How does a small protein grip a surface of exposed strands and proline-rich loops, where greasy side chains lie among polar groups that must give up water to be buried? Our target is a pyridoxamine 5'-phosphate oxidase family protein from Actinomycetota, and the binder has 63 residues. Every structure and binding verdict here is computed rather than measured.

Target: MLGMMSIAVGLAALAERIDEFGPIAYLVSVSSEGSPHVVSVRTSWEDGRVVVGAGRQTLANAEARPDVTLLWSAPPGSGYCLIVDGTARLLPDAAEPTLGIDPTTGVLHRTPEGDPAEPSCIKLLSPS

Starting binder: LPFDLVVYQVKLKDADKIADKIRKQAKKNGQIVQVMVFPLEDGKHADILVFYMDGSAPYGYNR

This is the structural model for those sequences.
Amino acid sequence: MLGMMSIAVGLAALAERIDEFGPIAYLVSVSSEGSPHVVSVRTSWEDGRVVVGAGRQTLANAEARPDVTLLWSAPPGSGYCLIVDGTARLLPDAAEPTLGIDPTTGVLHRTPEGDPAEPSCIKLLSPS
Amino acid sequence: LPFDLVVYQVKLKDADKIADKIRKQAKKNGQIVQVMVFPLEDGKHADILVFYMDGSAPYGYNR
Repeated sequence: MLGMMSIAVGLAALAERIDEFGPIAYLVSVSSEGSPHVVSVRTSWEDGRVVVGAGRQTLANAEARPDVTLLWSAPPGSGYCLIVDGTARLLPDAAEPTLGIDPTTGVLHRTPEGDPAEPSCIKLLSPS
Repeated sequence: LPFDLVVYQVKLKDADKIADKIRKQAKKNGQIVQVMVFPLEDGKHADILVFYMDGSAPYGYNR
């Protein structure tokens, strides 16, 4: 029960929360200089992964360094953002360059403006 | 990622001033890699994304 629930429940919980936050996220990748590159992307949930279109720089970054982060900002007044780490792969057969991001971690993280009486971190998906 | 990330959501009219304050404070201490400002579509708020050197953030998702 617990082992199967930790992975399948984690992905289901993550998908549900992504749907609640909406389709627009920031995609963070690492440039060849080691700096963060951030673009706003429209996400969809397909077959247990997040799918986004990739511009030239994002594609180059993610192909060289596939560990990326997606961030959905807190809706005004909510006090939590959603942060998803994952592994990016170029999807075949797309008309435009498209990344599939397989989630490895997913957390709700309290913003500095959030209520300090609330949990600082709520894990939705963990690697183990 | 080799960064810690902290996100502030502020009023859009204050965002550039707050971001610049964060940059100046962190430049003095050498903790911040980059600060970025993204206006929200409500026309009233912005996100400030603050990237710290790994392990340097006072607050971050890597806890």

Each mutant is built on the current lead, initially this starting binder, and compared with it. Substituted residues belong to the binder, and the residues they touch belong to the target.

Q: Phe3 rests on Ser35 and Pro36, and Tyr61 on Ile83 and His109. What follows from Phe3 to Glu with Tyr61 to Gly?

A: The mutant comes out behind in the prediction. Neither replacement holds a steady contact, and the binder's Leu1 leaves Val28. Either missing ring could be responsible.

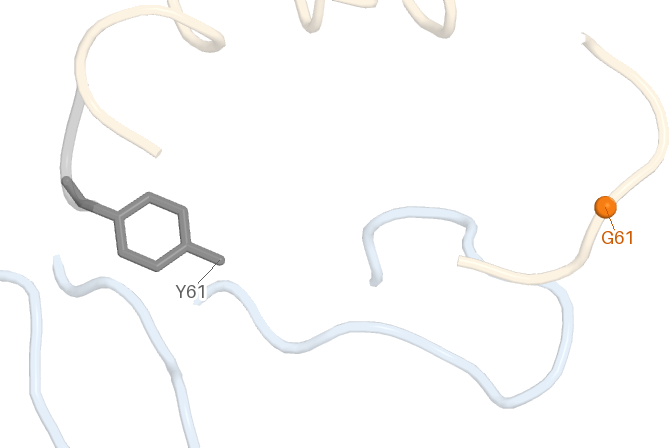
Tyr61 to Gly, old binder overlaid, with no target residue near enough to draw; close-ups show old side chains gray, new ones orange and target residues blue. Dashes in these pictures mark polar contacts in a single prediction; the discussion ignores those that don't recur across predictions.

Q: What if Phe3 to Glu comes with Met36 to Leu, whose methionine touches Pro36 and Val38?

A: This is expected to hurt. Glu3 finds no lasting partner, Leu36 keeps only Val38, and the binder shifts. Carboxylate probably suits this largely nonpolar patch poorly, though it is never tested alone.

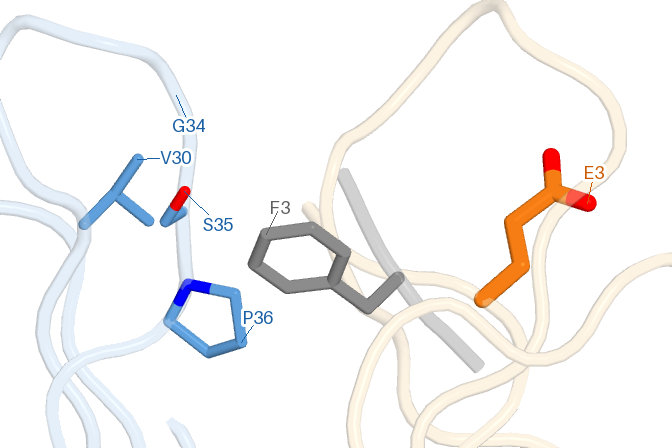
Phe3 to Glu beside target Val30, Ser35 and Pro36.

Q: Helical Gln25 has no steady contact, while Phe38 lies against Tyr26 and Val38. How do Gln25 to Trp and Phe38 to Leu fare?

A: They come out ahead in the prediction and become the current lead. Trp25 reaches Leu124, Leu38 retains Tyr26, and the binder moves, its Asp47 losing a hydrogen bond to Tyr26. The smaller residue at 38 may allow better seating, but the credit is shared.

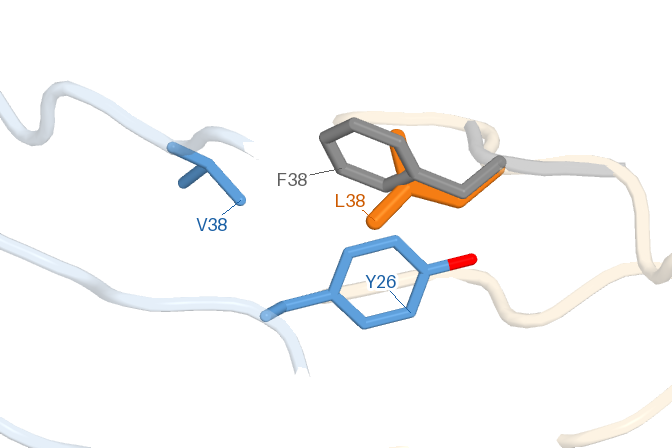
Phe38 to Leu, old binder overlaid, with target Tyr26 and Val38.

Q: Gln9 hydrogen-bonds to the backbone of Ala74, and Arg63 holds nothing steadily. What about Gln9 to Tyr with Arg63 to Phe?

A: The pair is expected to hurt. Tyr9 makes a backbone hydrogen bond with Thr111 instead, and Phe63 only grazes Asp115 and Pro116. The glutamine amide may be the better match for that loop.

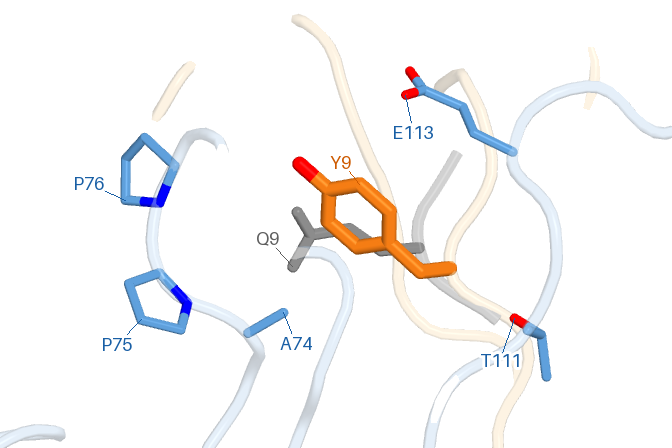
Gln9 to Tyr near target Ala74, Pro76 and Thr111.

Q: Gln34 lies on Pro36, and Asp47 hydrogen-bonds to Ser73. What do Gln34 to Arg and Asp47 to His do?

A: The prediction puts them behind. Arg34 keeps Pro36, but His47 merely leans on Ser73, and the binder's Gln9 loses Ala74. Disturbing these neighboring hydrogen bonds is a plausible cost.

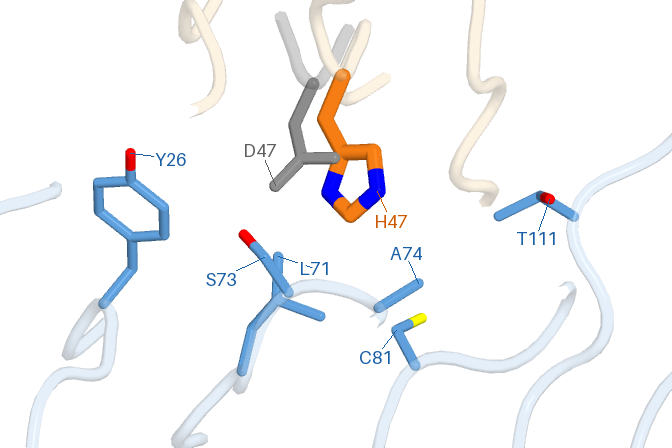
Asp47 to His among target Tyr26, Ser73 and Ala74.

Q: Leu1 touches Val28 and Thr69, whereas Gln31 has no regular partner. How about Leu1 to Tyr with Gln31 to Leu?

A: They come out about level, so the lead stays. Tyr1 touches Val30 and hydrogen-bonds to Thr69, apparently an even trade, while Leu31 remains unengaged.

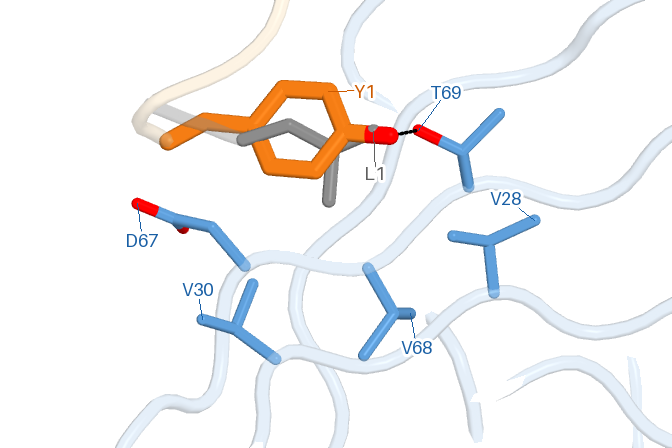
Leu1 to Tyr near target Val28, Val30 and Thr69.

Q: Val7 sits against Leu71 and Cys81, and Met36 against Pro36 and Val38. What comes of Val7 to Tyr with Met36 to Phe?

A: This is expected to help, and the mutant becomes the current lead. Both keep their partners, and Tyr7 adds packing and a backbone-directed hydrogen bond at Ala74. Tyrosine seems suited to covering nonpolar surface while its hydroxyl reaches a polar edge, though Phe36 may also contribute.

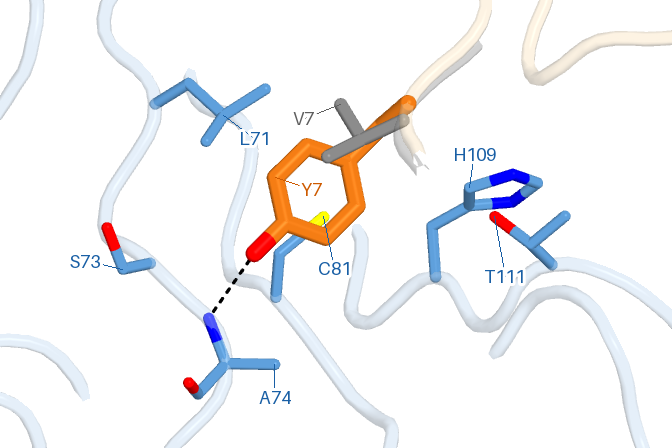
Val7 to Tyr among target Leu71, Ala74 and Cys81.

Q: Tyr8 contacts Thr111 and Pro116. Tyr61 contacts Ile83, Val107 and His109 and hydrogen-bonds to Asp85. What of Tyr8 to Phe with Tyr61 to Leu?

A: This mutant falls behind in the prediction. Phe8 just brushes Pro112, Leu61 disengages, and the binder's Leu1 and Ile18 lose contacts as it shifts. The damage cannot be pinned on either substitution.

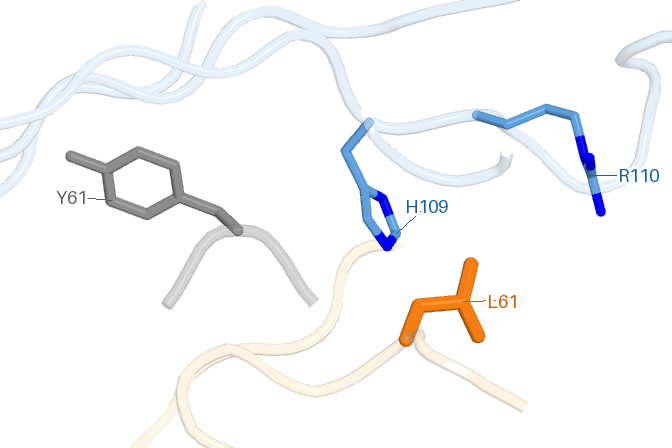
Tyr61 to Leu, old binder overlaid, with target His109 and Arg110.

Q: Trp25 now rests on Pro119, and Pro58 skims Ser126. What happens with Trp25 to Glu and Pro58 to Lys?

A: Little change is expected, and neither is kept. Both replacements lack steady contacts, but the binder's Lys21 gains a salt bridge to Glu113. Either that compensates or the tryptophan contributes little.

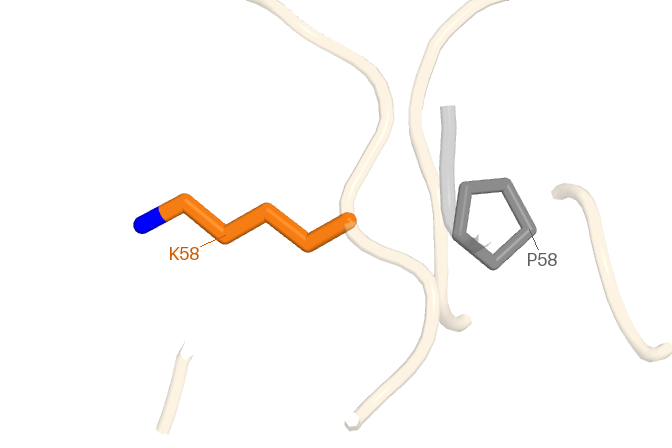
Pro58 to Lys, old binder overlaid, with no target residue close enough to draw.

Q: With Leu1 on Val28 and Thr69, and Leu38 on Tyr26, how do Leu1 to Val and Leu38 to Ile compare?

A: The prediction is roughly a tie, leaving the lead unchanged. Ile38 keeps Tyr26, while Val1 adds Ser29, Val30, Val68 and a backbone hydrogen bond with Thr69. More contacts need not mean stronger predicted binding.

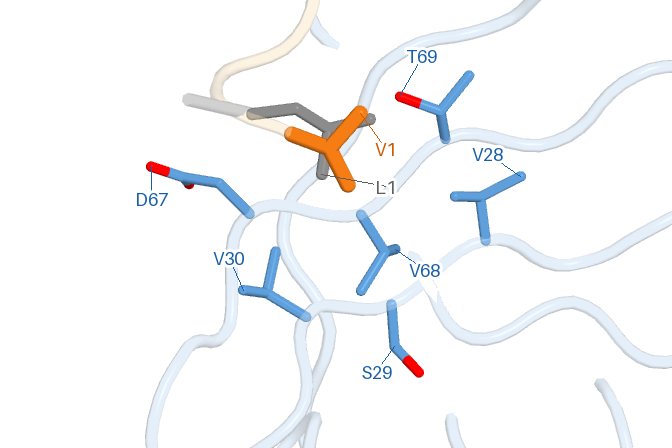
Leu1 to Val along target Val28, Val30 and Thr69.

Q: Lys21 leans on Ala117. What does Lys21 to Gln do?

A: It is expected to make little difference and is dropped. Gln21 loses that contact, which is probably peripheral.

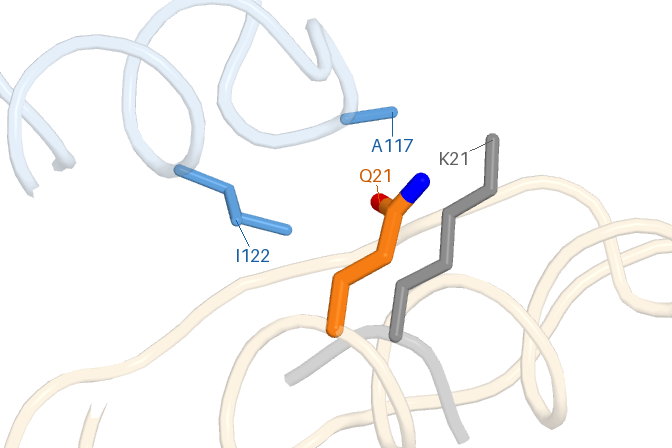
Lys21 to Gln near target Ala117 and Ile122.

Q: Ile18 meets Pro116. What about Ile18 to Leu?

A: The two come out about even, so isoleucine stays. Leucine also meets Pro116, suggesting that either branching pattern serves.

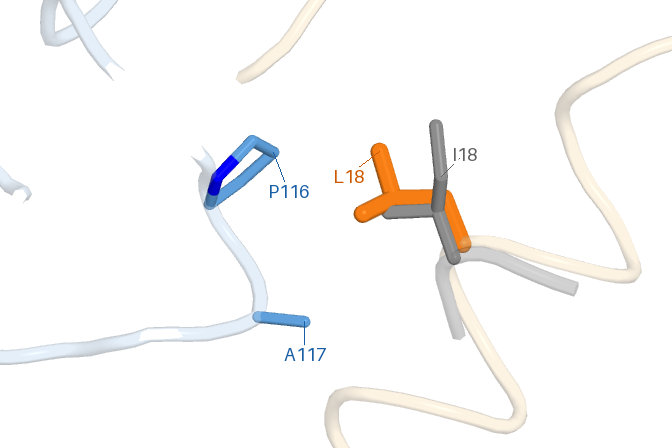
Ile18 to Leu beside target Pro116 and Ala117.

Q: Tyr7 touches Leu71, Ala74 and Cys81, while Asp47 now hydrogen-bonds to both Tyr26 and Ser73. What follows from Tyr7 to Gln with Asp47 to Lys?

A: The mutant lands far behind in the prediction. Gln7 retains only Cys81, Lys47 touches Ser73 without hydrogen bonding, and the binder's Gln9 and His45 lose Ala74 and Pro76. Lysine cannot accept hydrogen bonds as aspartate does, and glutamine lacks the ring, so together they probably loosen this whole patch.

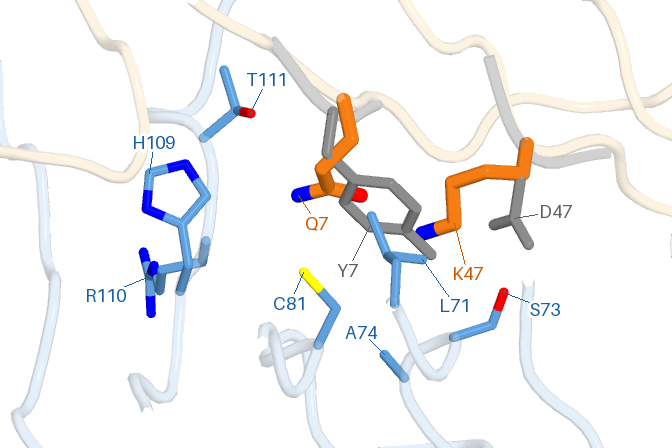
Tyr7 to Gln and Asp47 to Lys around target Leu71, Ser73, Ala74 and Cys81.

Q: Leu5 only brushes Leu71, and Tyr8 lies on Thr111 and Pro116. How does Leu5 to Phe with Tyr8 to Phe fare?

A: It is expected to hurt. Phe5 gains Thr69, Leu71 and Ile83, but Phe8 touches only Pro112. The binder's Leu1 and Ile18 let go, as in the earlier Phe8 mutant, hinting that tyrosine helps set the pose, although no hydrogen bond explains why.

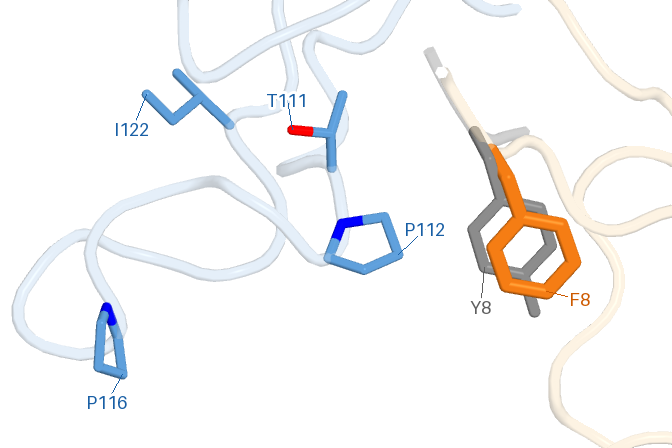
Tyr8 to Phe beside target Thr111, Pro112 and Pro116.

Q: Tyr61 holds Ile83, Asp85, Val107 and His109. What does Tyr61 to Lys do alone?

A: It comes out about level and is not adopted. Lys61 disengages, but the binder's Asn62 picks up Ser6 and His109, and its Arg63 takes Val107. The tail seems able to compensate, so losing this ring need not explain the earlier setbacks.

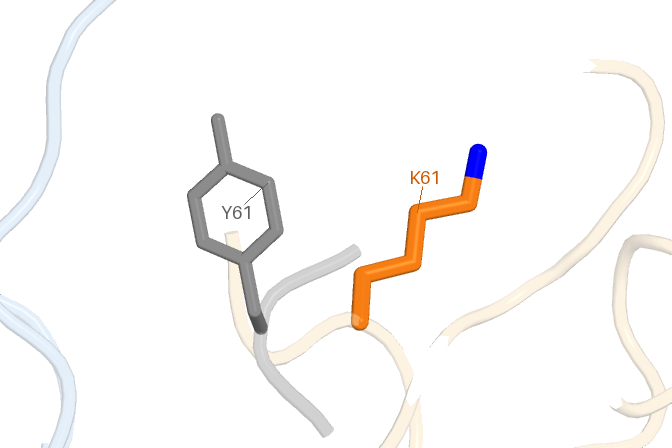
Tyr61 to Lys, old binder overlaid, with no target residue within drawing range.

Q: Leu1 covers Val28 and Thr69, and Phe51 spans Val28, Pro36 and Val38. What about Leu1 to Asn with Phe51 to Ser?

A: The prediction places this mutant behind. Asn1 grazes Val30 and Thr69, and Ser51 keeps only Pro36. Small polar groups likely cover these valines poorly.

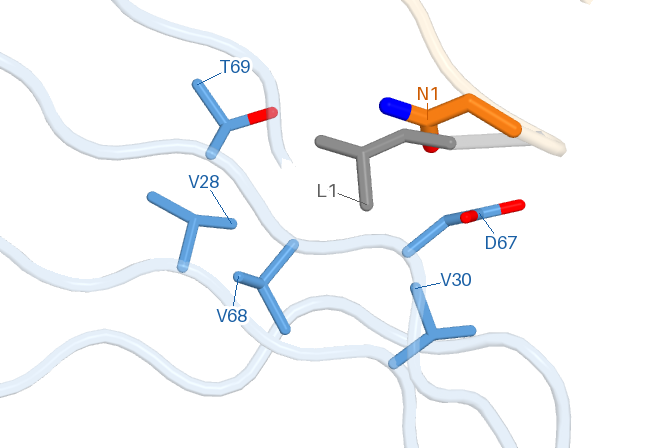
Leu1 to Asn near target Val28, Val30 and Thr69.

Q: Ala57, in a loop, has no steady contact. What comes of Ala57 to Tyr?

A: It is expected to help and becomes the current lead. Tyr57 lies against Pro119, and the binder's Gln34 gains a hydrogen bond to Ser35. Aromatic rings pair well with proline, which may explain the gain from this lone substitution.

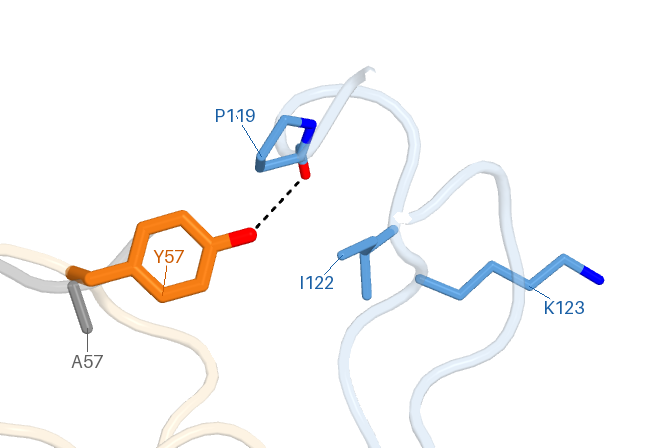
Ala57 to Tyr near target Pro119, Ile122 and Lys123.

That mutant is the best overall, far ahead of the start in the prediction, with a confidently modelled interface. It carries Val7 to Tyr, Gln25 to Trp, Met36 to Phe, Phe38 to Leu and Ala57 to Tyr.

Final binder: LPFDLVYYQVKLKDADKIADKIRKWAKKNGQIVQVFVLPLEDGKHADILVFYMDGSYPYGYNR

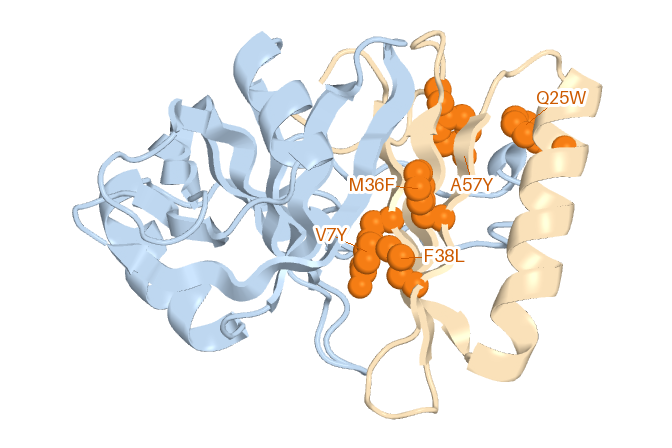
The final complex, target pale blue and binder pale orange, with side chains that differ from the start as orange spheres.

What, then, does this target want? The predictions favor nonpolar cover over its Val28, Pro36 and Val38, supplied by binder Phe3, Phe36 and Phe51, with leucine or isoleucine at binder position 38 against target Tyr26. Around target Tyr26, Ser73 and Ala74, they favor hydrogen bonds from binder Tyr7, Gln9 and Asp47. Binder Tyr8 suits the loop around target Pro112, and binder Tyr57 on target Pro119 is the one gain isolated by a single substitution.

Binder positions 18, 21, 25 and 61 tolerate some change. The cautions all come from paired substitutions, but the predictions argue against charge at binder position 3, a small polar residue at 51, removing the ring at 7 or the hydroxyl at 8, and replacing the carboxylate at 47.